The target was a ScaI family restriction endonuclease from Microbacteriaceae.

Target sequence: MFWSRPKSSESPYFDVPDNERQAVTRELLREHPLSGQDVTNAVLDAWEDIFTSTIGVGRIGIDIFPTPQIMGFLLHELIPLRVSSSHNGWRKDSEASEKDLVFEPDLRFSTEVKTSSNSNLIYGNRSYGVENSGRGKKAKSGYYIAVNFQSWREAGRNQPRIRRVRFGWIDSTDWIAQTAETGQASSLPSIVYGSQLAIVFDD

Starting minibinder sequence: SLDEPPTVPRLYYVYRFRTRQFIREARDPGVRERLRRYEEELAAIKKRGGTPDEVIAVFARVRQLAAEAARRD

Here is the predicted structure of the unmutated complex.
């Protein structure tokens, strides 16, 4: 695994000692229009919406069991809907250049959503860690909501649950490119999880 | 805890970050220069060990200037 790129002068963490990053993150979240509880509620409500849904006659969680990728796509659609329905000024993105959640009064608070069925980690597009990646999507610096959920396999006989929700800040330079032939995704260093992403829900 | 009062270093780093955002977005060179002076003032408060209220007051002026500039753009 390689190191992430240095923080740019545009980062809230530029020239911040490692032991002060968490305090900076807390202040960034204090400024955000959504609280940690607001984020938690939106995620948990979106998750329950899936299990009260059907596709035709097929009841999700009874007749059909969508793959983790599909469950993640459903969260990407439903979390912004739940946020916008309960909080003025928020809407879902309308084009790829926008973040997943747009705050119209001040775009600086717009927020990305990342979901994963991994128990602990989130991943980004392979291109996120590559400088001058003109062929792939570029990572956006800013606020992130990170959601880890159980797959059907992990849940066994129970309904899959949301494992963890994190809320915080990720710089585009935090993503670590995978150089191994087996890697198709970028990853985040442990300091980002420990100091830049606050746990707002932990099952 | 989010309940703890803010400290000057915590406020300084965040307000420096926001001021730099406003500098990059300002179209008027005069506005950019005024914002840079505020950034210098924030750094001076931190360096001398000033109070959170001093940092907050400077950043209130930063936000006011940025809002005025945005209305003109």
């Amino acid at each position: 695994m390689f190191w992430s790129r240095p923080k740019s002068s545009e980062s809230p963490y530029f020239d911040v000692p490692d032991n002060e990053r968490q305090a900076v993150t807390r202040e960034l979240l204090r400024e955000h229009p959504l609280s940690g509880q607001d984020v938690t509620n939106a995620v948990l409500d979106a998750w329950e919406d899936i299990f009260t849904s059907t596709i035709g006659v097929g009841r999700i969680g009874i007749d059909i069991f969508p793959t983790p990728q599909i469950m993640g796509f459903l969260l990407h659609e439903l979390i912004p809907l739940r946020v916008s329905s309960s909080h003025n000024g928020w809407r879902k993105d309308s084009e790829a250049s926008e973040k997943d959640l747009v705050f119209e009064p001040d775009l600086r608070f717009s927020t990305e959503v990342k979901t994963s069925s991994n128990s602990n980690l989130i991943y980004g597009n392979r291109s996120y860690g590559v400088e001058n990646s003109g062929r792939g999507k570029k990572a956006k610096s800013g606020y992130y909501i990170a959601v880890n959920f159980q797959s059907w396999r992990e849940a066994g006989r129970n309904q899959p649950r949301i494992r963890r929700v994190r809320f915080g800040w990720i710089d585009s330079t935090d993503w670590i490119a995978q150089t191994a032939e087996t890697g198709q995704a970028s990853s985040l260093p442990s300091i980002v999880y420990g100091s830049q992403l606050a746990i707002v829900f932990d099952d | 805890s989010l309940d703890e009062p803010p400290t000057v270093p915590r406020l300084y780093y965040v307000y420096r970050f926001r001021t730099r955002q406003f500098i990059r977005e300002a179209r008027d060179p005069g506005v950019r220069e005024r914002l840079r002076r505020y950034e210098e003032e924030l750094a001076a408060i931190k360096k001398r060990g000033g109070t959170p209220d001093e940092v907050i007051a400077v950043f209130a002026r930063v936000r006011q200037l940025a809002a005025e500039a945005a209305r003109r753009d």

All structures and binding outcomes described here were computed, with no experimental measurements behind them.

The first step was Y13→F/R16→S, in binder helix 1. Y13 lay against target V16 and V24, while R16 rested on target F14 and hydrogen-bonded to its backbone. When the pair was introduced into the starting design, the initial reference, predicted binding was greatly weakened. F13 kept both valine contacts, but S16 made no lasting contact, probably being too short to replace arginine. The reference was retained.

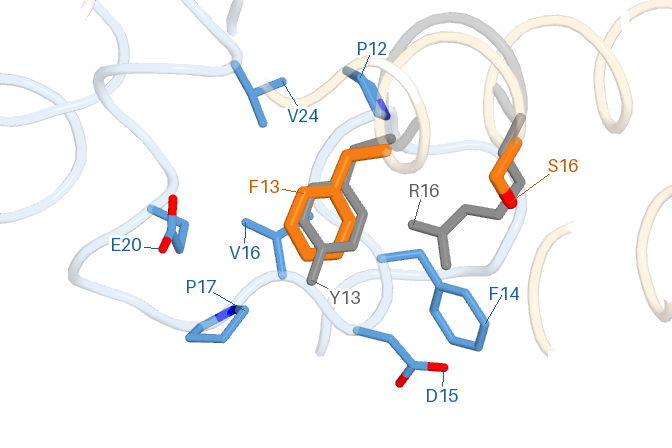
Y13→F/R16→S near target F14, V16 and V24, with old side chains gray, new ones orange and target residues blue. These views use one predicted model apiece and draw its polar contacts as dashes; a bond that most other predictions lack is treated as absent in the text.

Y13→L/F22→I replaced the same tyrosine and a helix 1 phenylalanine that leaned on target R108. These substitutions in the binder weakened modelled binding and were dropped. L13 still met target V16 and V24, but I22 only grazed R108, and binder R16 and R20 each lost an interaction. The aliphatic side chains may have covered these surfaces less well than the rings.

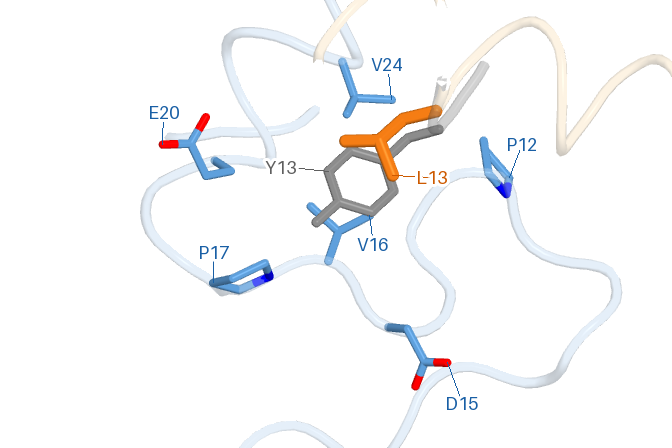
Y13→L beside target V16, P17 and V24.

Next came L2→D/L11→N. Binder L2, in the N-terminal loop, had no stable partner, and L11, in helix 1, brushed target E27. The pair helped predicted binding and became the reference. Neither new residue gained a contact, so the cause was unclear, although binder R10 no longer sat near target R26, which may have eased repulsion between their positive charges.

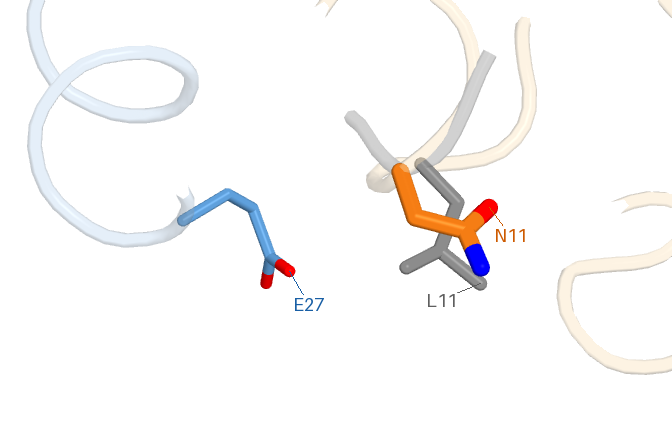
L11→N beside target E27.

R10→G/F22→G/V55→L removed the side chains that formed a salt bridge with target E27 and lay on target R108, respectively; V55, in helix 3, had no target partner. When these substitutions were introduced, computed binding improved, and the variant became the reference. G10 only skimmed the target, and G22 and L55 made no persistent contact. However, binder E4 gained a salt bridge to target R26, while binder P9 and Y13 engaged target E20. Removing bulk may have let the helix settle more favorably, though no substitution was tested alone.

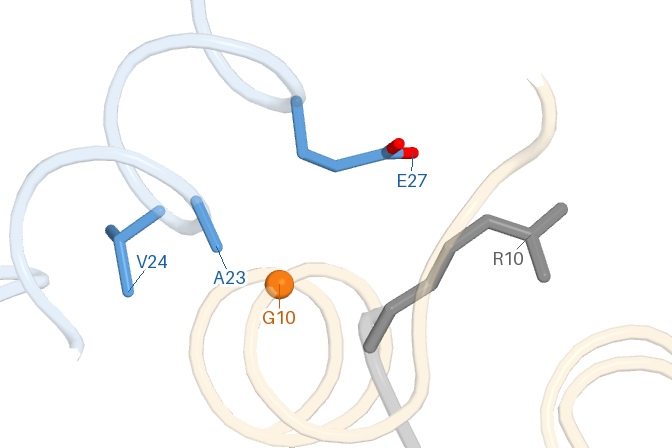
R10→G opposite target A23, V24 and E27.

E4→N/Y13→W/R16→L altered the loop glutamate paired with target R26, the tyrosine contacting target V16, P17, E20 and V24, and the arginine bonded to target F14. This combination in the binder sharply weakened predicted binding and was discarded. W13 preserved the tyrosine's contacts and added target D15, but N4 and L16 lost their partners. Those losses were a plausible cause, since asparagine has no charge and a leucine side chain cannot donate a hydrogen bond.

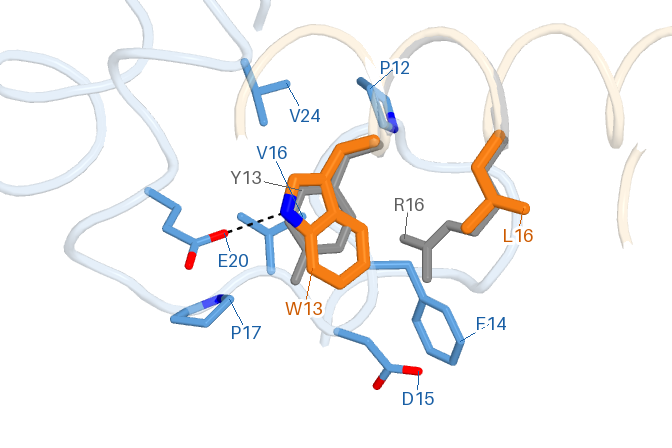
Y13→W/R16→L near target F14, D15, V16 and E20.

The following step concerned S1→N/D2→L/E33→A. Binder S1 rested on target S35, D2 lightly touched target R26 and R30, and E33, in helix 2, had no regular contact. Modelled binding hardly changed, and the reference stood. L2 found a hydrophobic partner in target L29, but N1 left S35 and binder Y13 lost its hydrogen bond to target E20, so gains and losses may have cancelled.

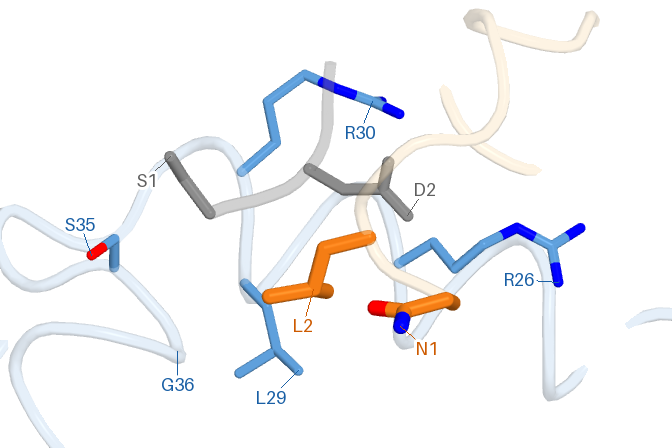
S1→N/D2→L near target R26, L29, R30 and S35.

Y15→R/R16→I/F17→L changed consecutive helix 1 residues. Y15 grazed target E27, R16 bonded to the target F14 backbone, and F17 nestled among target E10, S11, P12, L28 and W169. When these substitutions entered the reference, predicted binding fell steeply, and they were not kept. The variant could not be placed reliably on the target. Loss of the arginine's hydrogen bond, the phenyl ring or both was a reasonable suspicion.

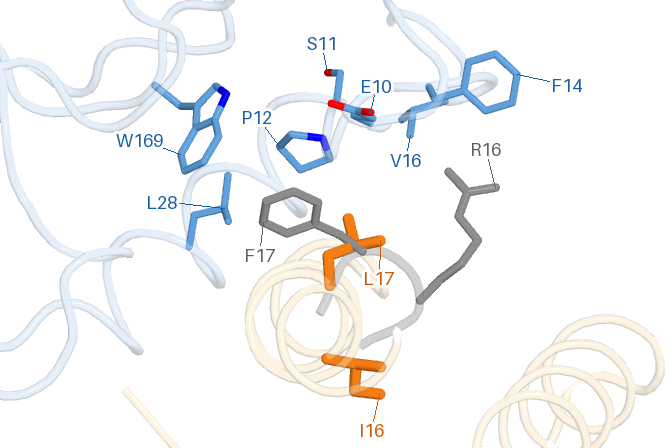
R16→I/F17→L laid onto the reference pose, near target P12, F14, L28 and W169.

F17→W/R24→H exchanged that phenylalanine together with a helix 1 arginine that formed a salt bridge with target E10. The pair in the binder greatly weakened computed binding and was set aside. No dependable binding arrangement emerged, leaving the new contacts unknown. The larger indole may not have fitted the space between target P12, L28 and W169.

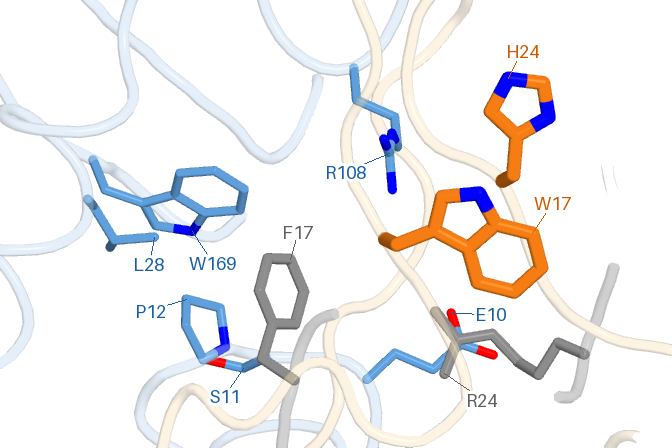
F17→W/R24→H superimposed on the reference pose, near target E10, P12, L28 and W169.

D2→L/N11→L restored the starting leucines, at positions where D2 had only brushed target R26 and R30, and N11 target E27. This helped predicted binding, and the variant became the reference. L2 settled against target L29 and made a backbone hydrogen bond to target R30, L11 lay along target E27, and binder E4 added packing against target R26. Closer packing probably outweighed the lost bond between binder Y13 and target E20. The opposite substitutions had been favored before R10→G/F22→G/V55→L, suggesting that their value depended on the surrounding sequence.

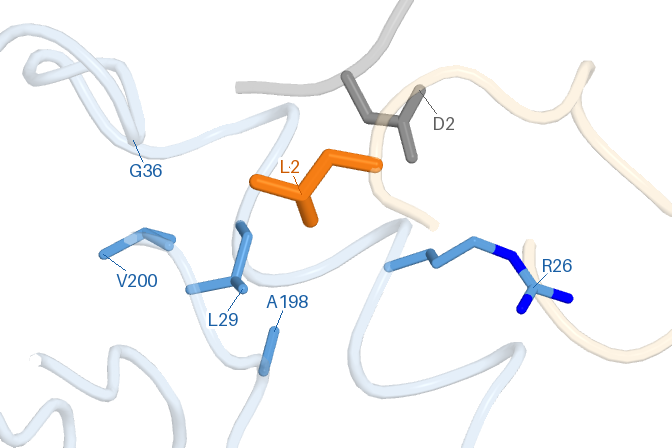
D2→L near target R26, L29, A198 and V200.

Y12→F/R63→K involved binder residues in helices 1 and 3, neither in sustained contact with the target. When the pair was introduced, modelled binding was essentially unchanged, and the reference was kept. F12 and K63 likewise found no partner, consistent with conservative changes outside the interface mattering little.

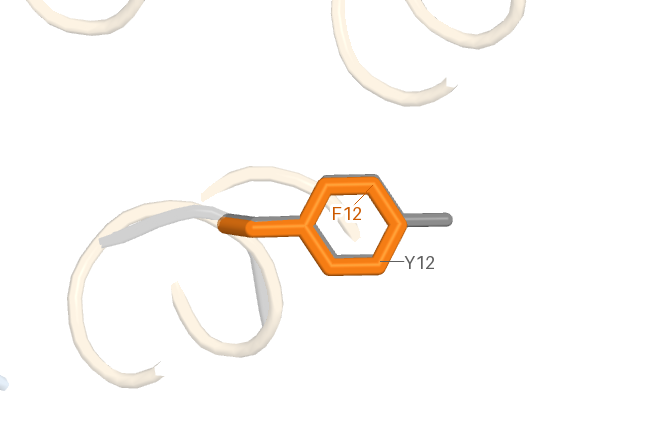
Y12→F, with no target residue near enough to be drawn.

F17→D/R18→N/E25→D affected the ring seated against target L28 and W169, an arginine that paired with target E31 and hydrogen-bonded to target Y143, and a glutamate that skimmed target R108. These helix 1 substitutions in the binder severely weakened predicted binding and were rejected. The variant had no trustworthy placement. Aspartate probably suited the largely nonpolar site poorly, and asparagine lacked arginine's reach and charge, but their effects could not be separated.

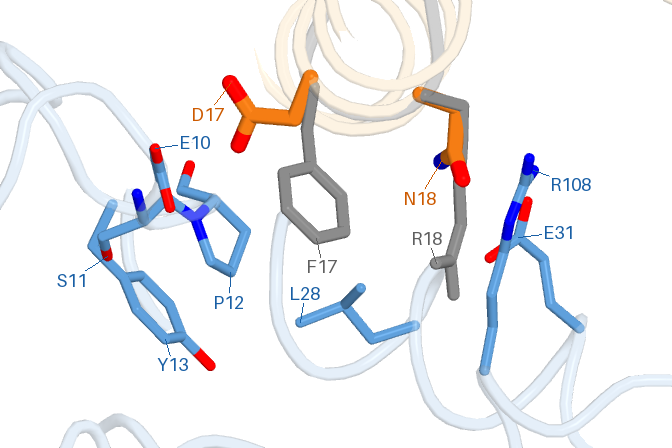
F17→D/R18→N laid onto the reference pose, near target P12, L28 and E31.

Next was G10→D/Y13→W/V14→F. Binder G10 made glancing contact with target A23, V24 and E27, Y13 covered target V16, P17 and V24, and V14 sat on target V24, E27 and L28. The combination hurt computed binding badly and was not adopted. D10 formed a salt bridge with target R26 and W13 reached target D15 and E20, but F14 traded target V24 for E31, and binder L2 and E4 lost contacts. Added bulk along this helix face may have displaced the N-terminal loop.

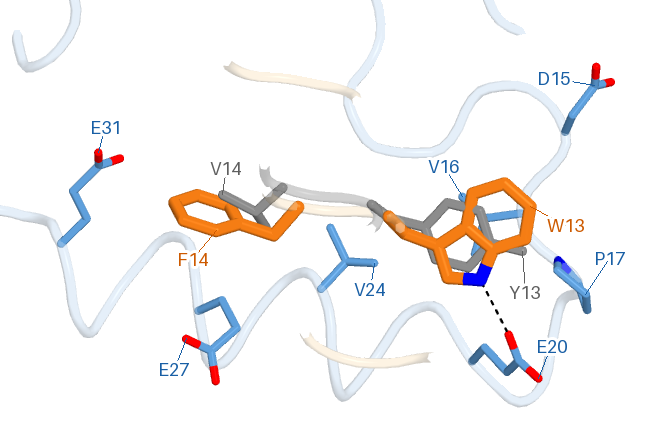
Y13→W/V14→F against target V16, E20, V24, E27 and E31.

S1→Q/R16→V/F17→M changed the terminal serine, which grazed target R26, along with the arginine bonded to target F14 and the neighboring phenylalanine. When they were introduced, predicted binding was much weaker, so the reference remained. Q1 touched the target only lightly, V16 had no stable partner, and M17 kept target P12 while losing E10, S11, L28 and W169. A flexible hydrophobic chain apparently could not stand in for the ring, although the missing hydrogen bond may also have contributed.

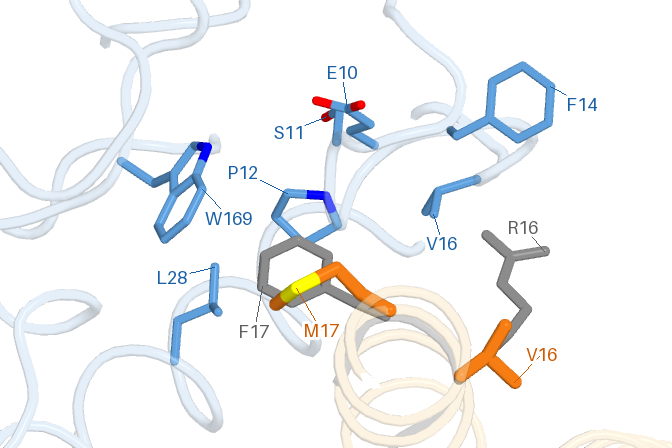
R16→V/F17→M near target P12, F14, L28 and W169.

V14→M/R24→H replaced the valine on target V24, E27 and L28 and the arginine paired with target E10. These substitutions in the binder left modelled binding about as it was and were not carried forward. M14 contacted target E27, L28 and E31, whereas H24 lost hold of E10. That salt bridge thus appeared dispensable, pointing to tryptophan as the likelier problem in F17→W/R24→H.

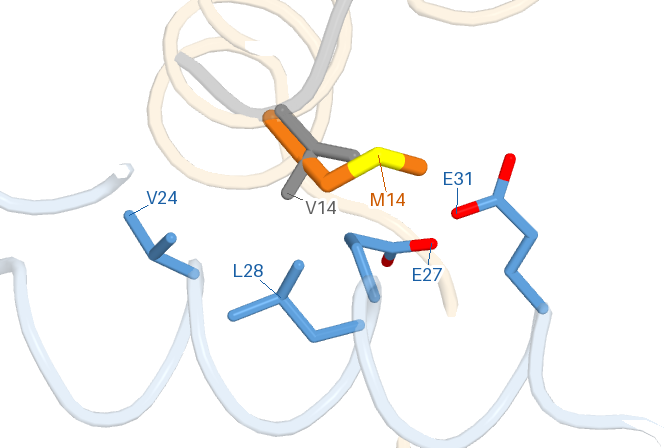
V14→M beside target V24, E27, L28 and E31.

Another step, V14→I/E25→I, changed the same valine and the glutamate at the edge of target R108. It hurt predicted binding severely and was dropped. No reliable complex was obtained, and the earlier contacts did not explain so large an effect. Branched isoleucine may have been harder to accommodate at position 14 than flexible methionine, or the charge at position 25 may have mattered.

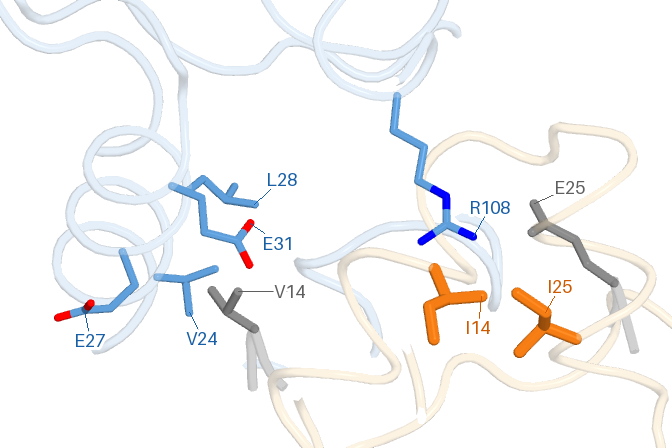
V14→I/E25→I superimposed on the reference pose, near target V24, L28 and R108.

L2→F/P6→I/R16→Y altered loop residues lying on target L29 and R30, respectively, and the arginine bonded to the target F14 backbone. When the set was introduced, computed binding was greatly weakened, and the reference was retained. F2 added target A198 and I6 added target E27, but Y16 made no lasting contact, and binder E4 and R24 lost their salt bridges. The extra packing seemingly could not offset the lost polar interactions.

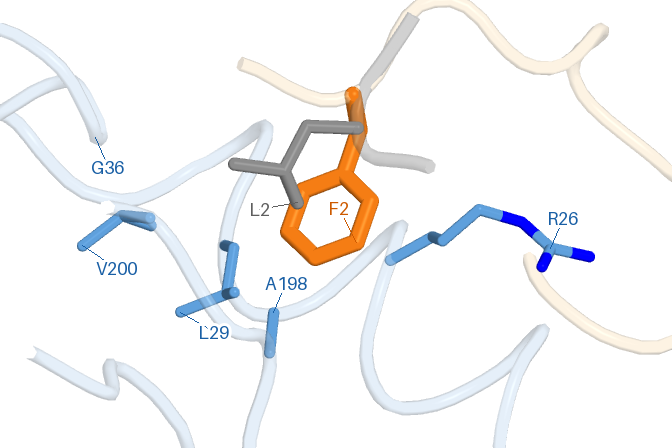
L2→F near target L29, A198 and V200.

The best design overall was the reference established by D2→L/N11→L. It differed from the start only by R10→G/F22→G/V55→L and was predicted to bind far better, with a confidently modelled interface.

Final sequence: SLDEPPTVPGLYYVYRFRTRQGIREARDPGVRERLRRYEEELAAIKKRGGTPDELIAVFARVRQLAAEAARRD

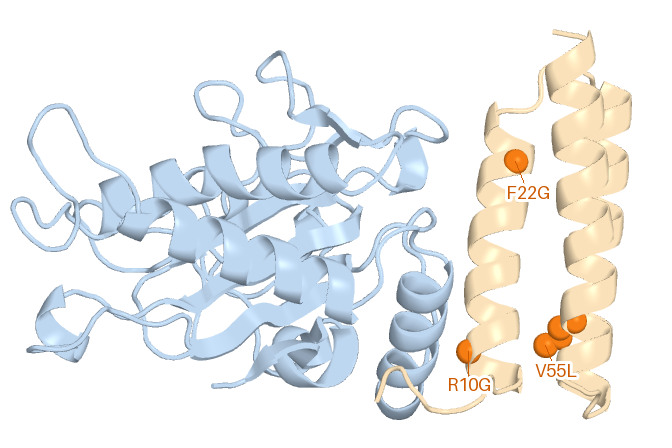
The whole final complex, with the target pale blue, the binder pale orange and side chains that differ from the start as orange spheres.

The predictions favored an interface carried by binder helix 1, with phenylalanine at position 17 against target P12, L28 and W169, and arginine at 16 reaching the target F14 backbone. Every variant that altered either fared far worse, though always alongside other substitutions. The favored design also had tyrosine at 13 over target V16, P17 and V24, valine at 14 on target L28, with methionine tolerated, and arginine at 18 engaging target E31 and Y143. Glycines at 10 and 22 were favored jointly with L55. In that background, leucines at 2 and 11 were preferred as a pair, and glutamate at 4 complemented target R26. Binder positions 12, 24, 33 and 63 appeared more permissive. The predictions argued against replacing R16 or F17, crowding positions 10, 13 and 14 together, or giving up polar anchors for additional hydrophobic contact.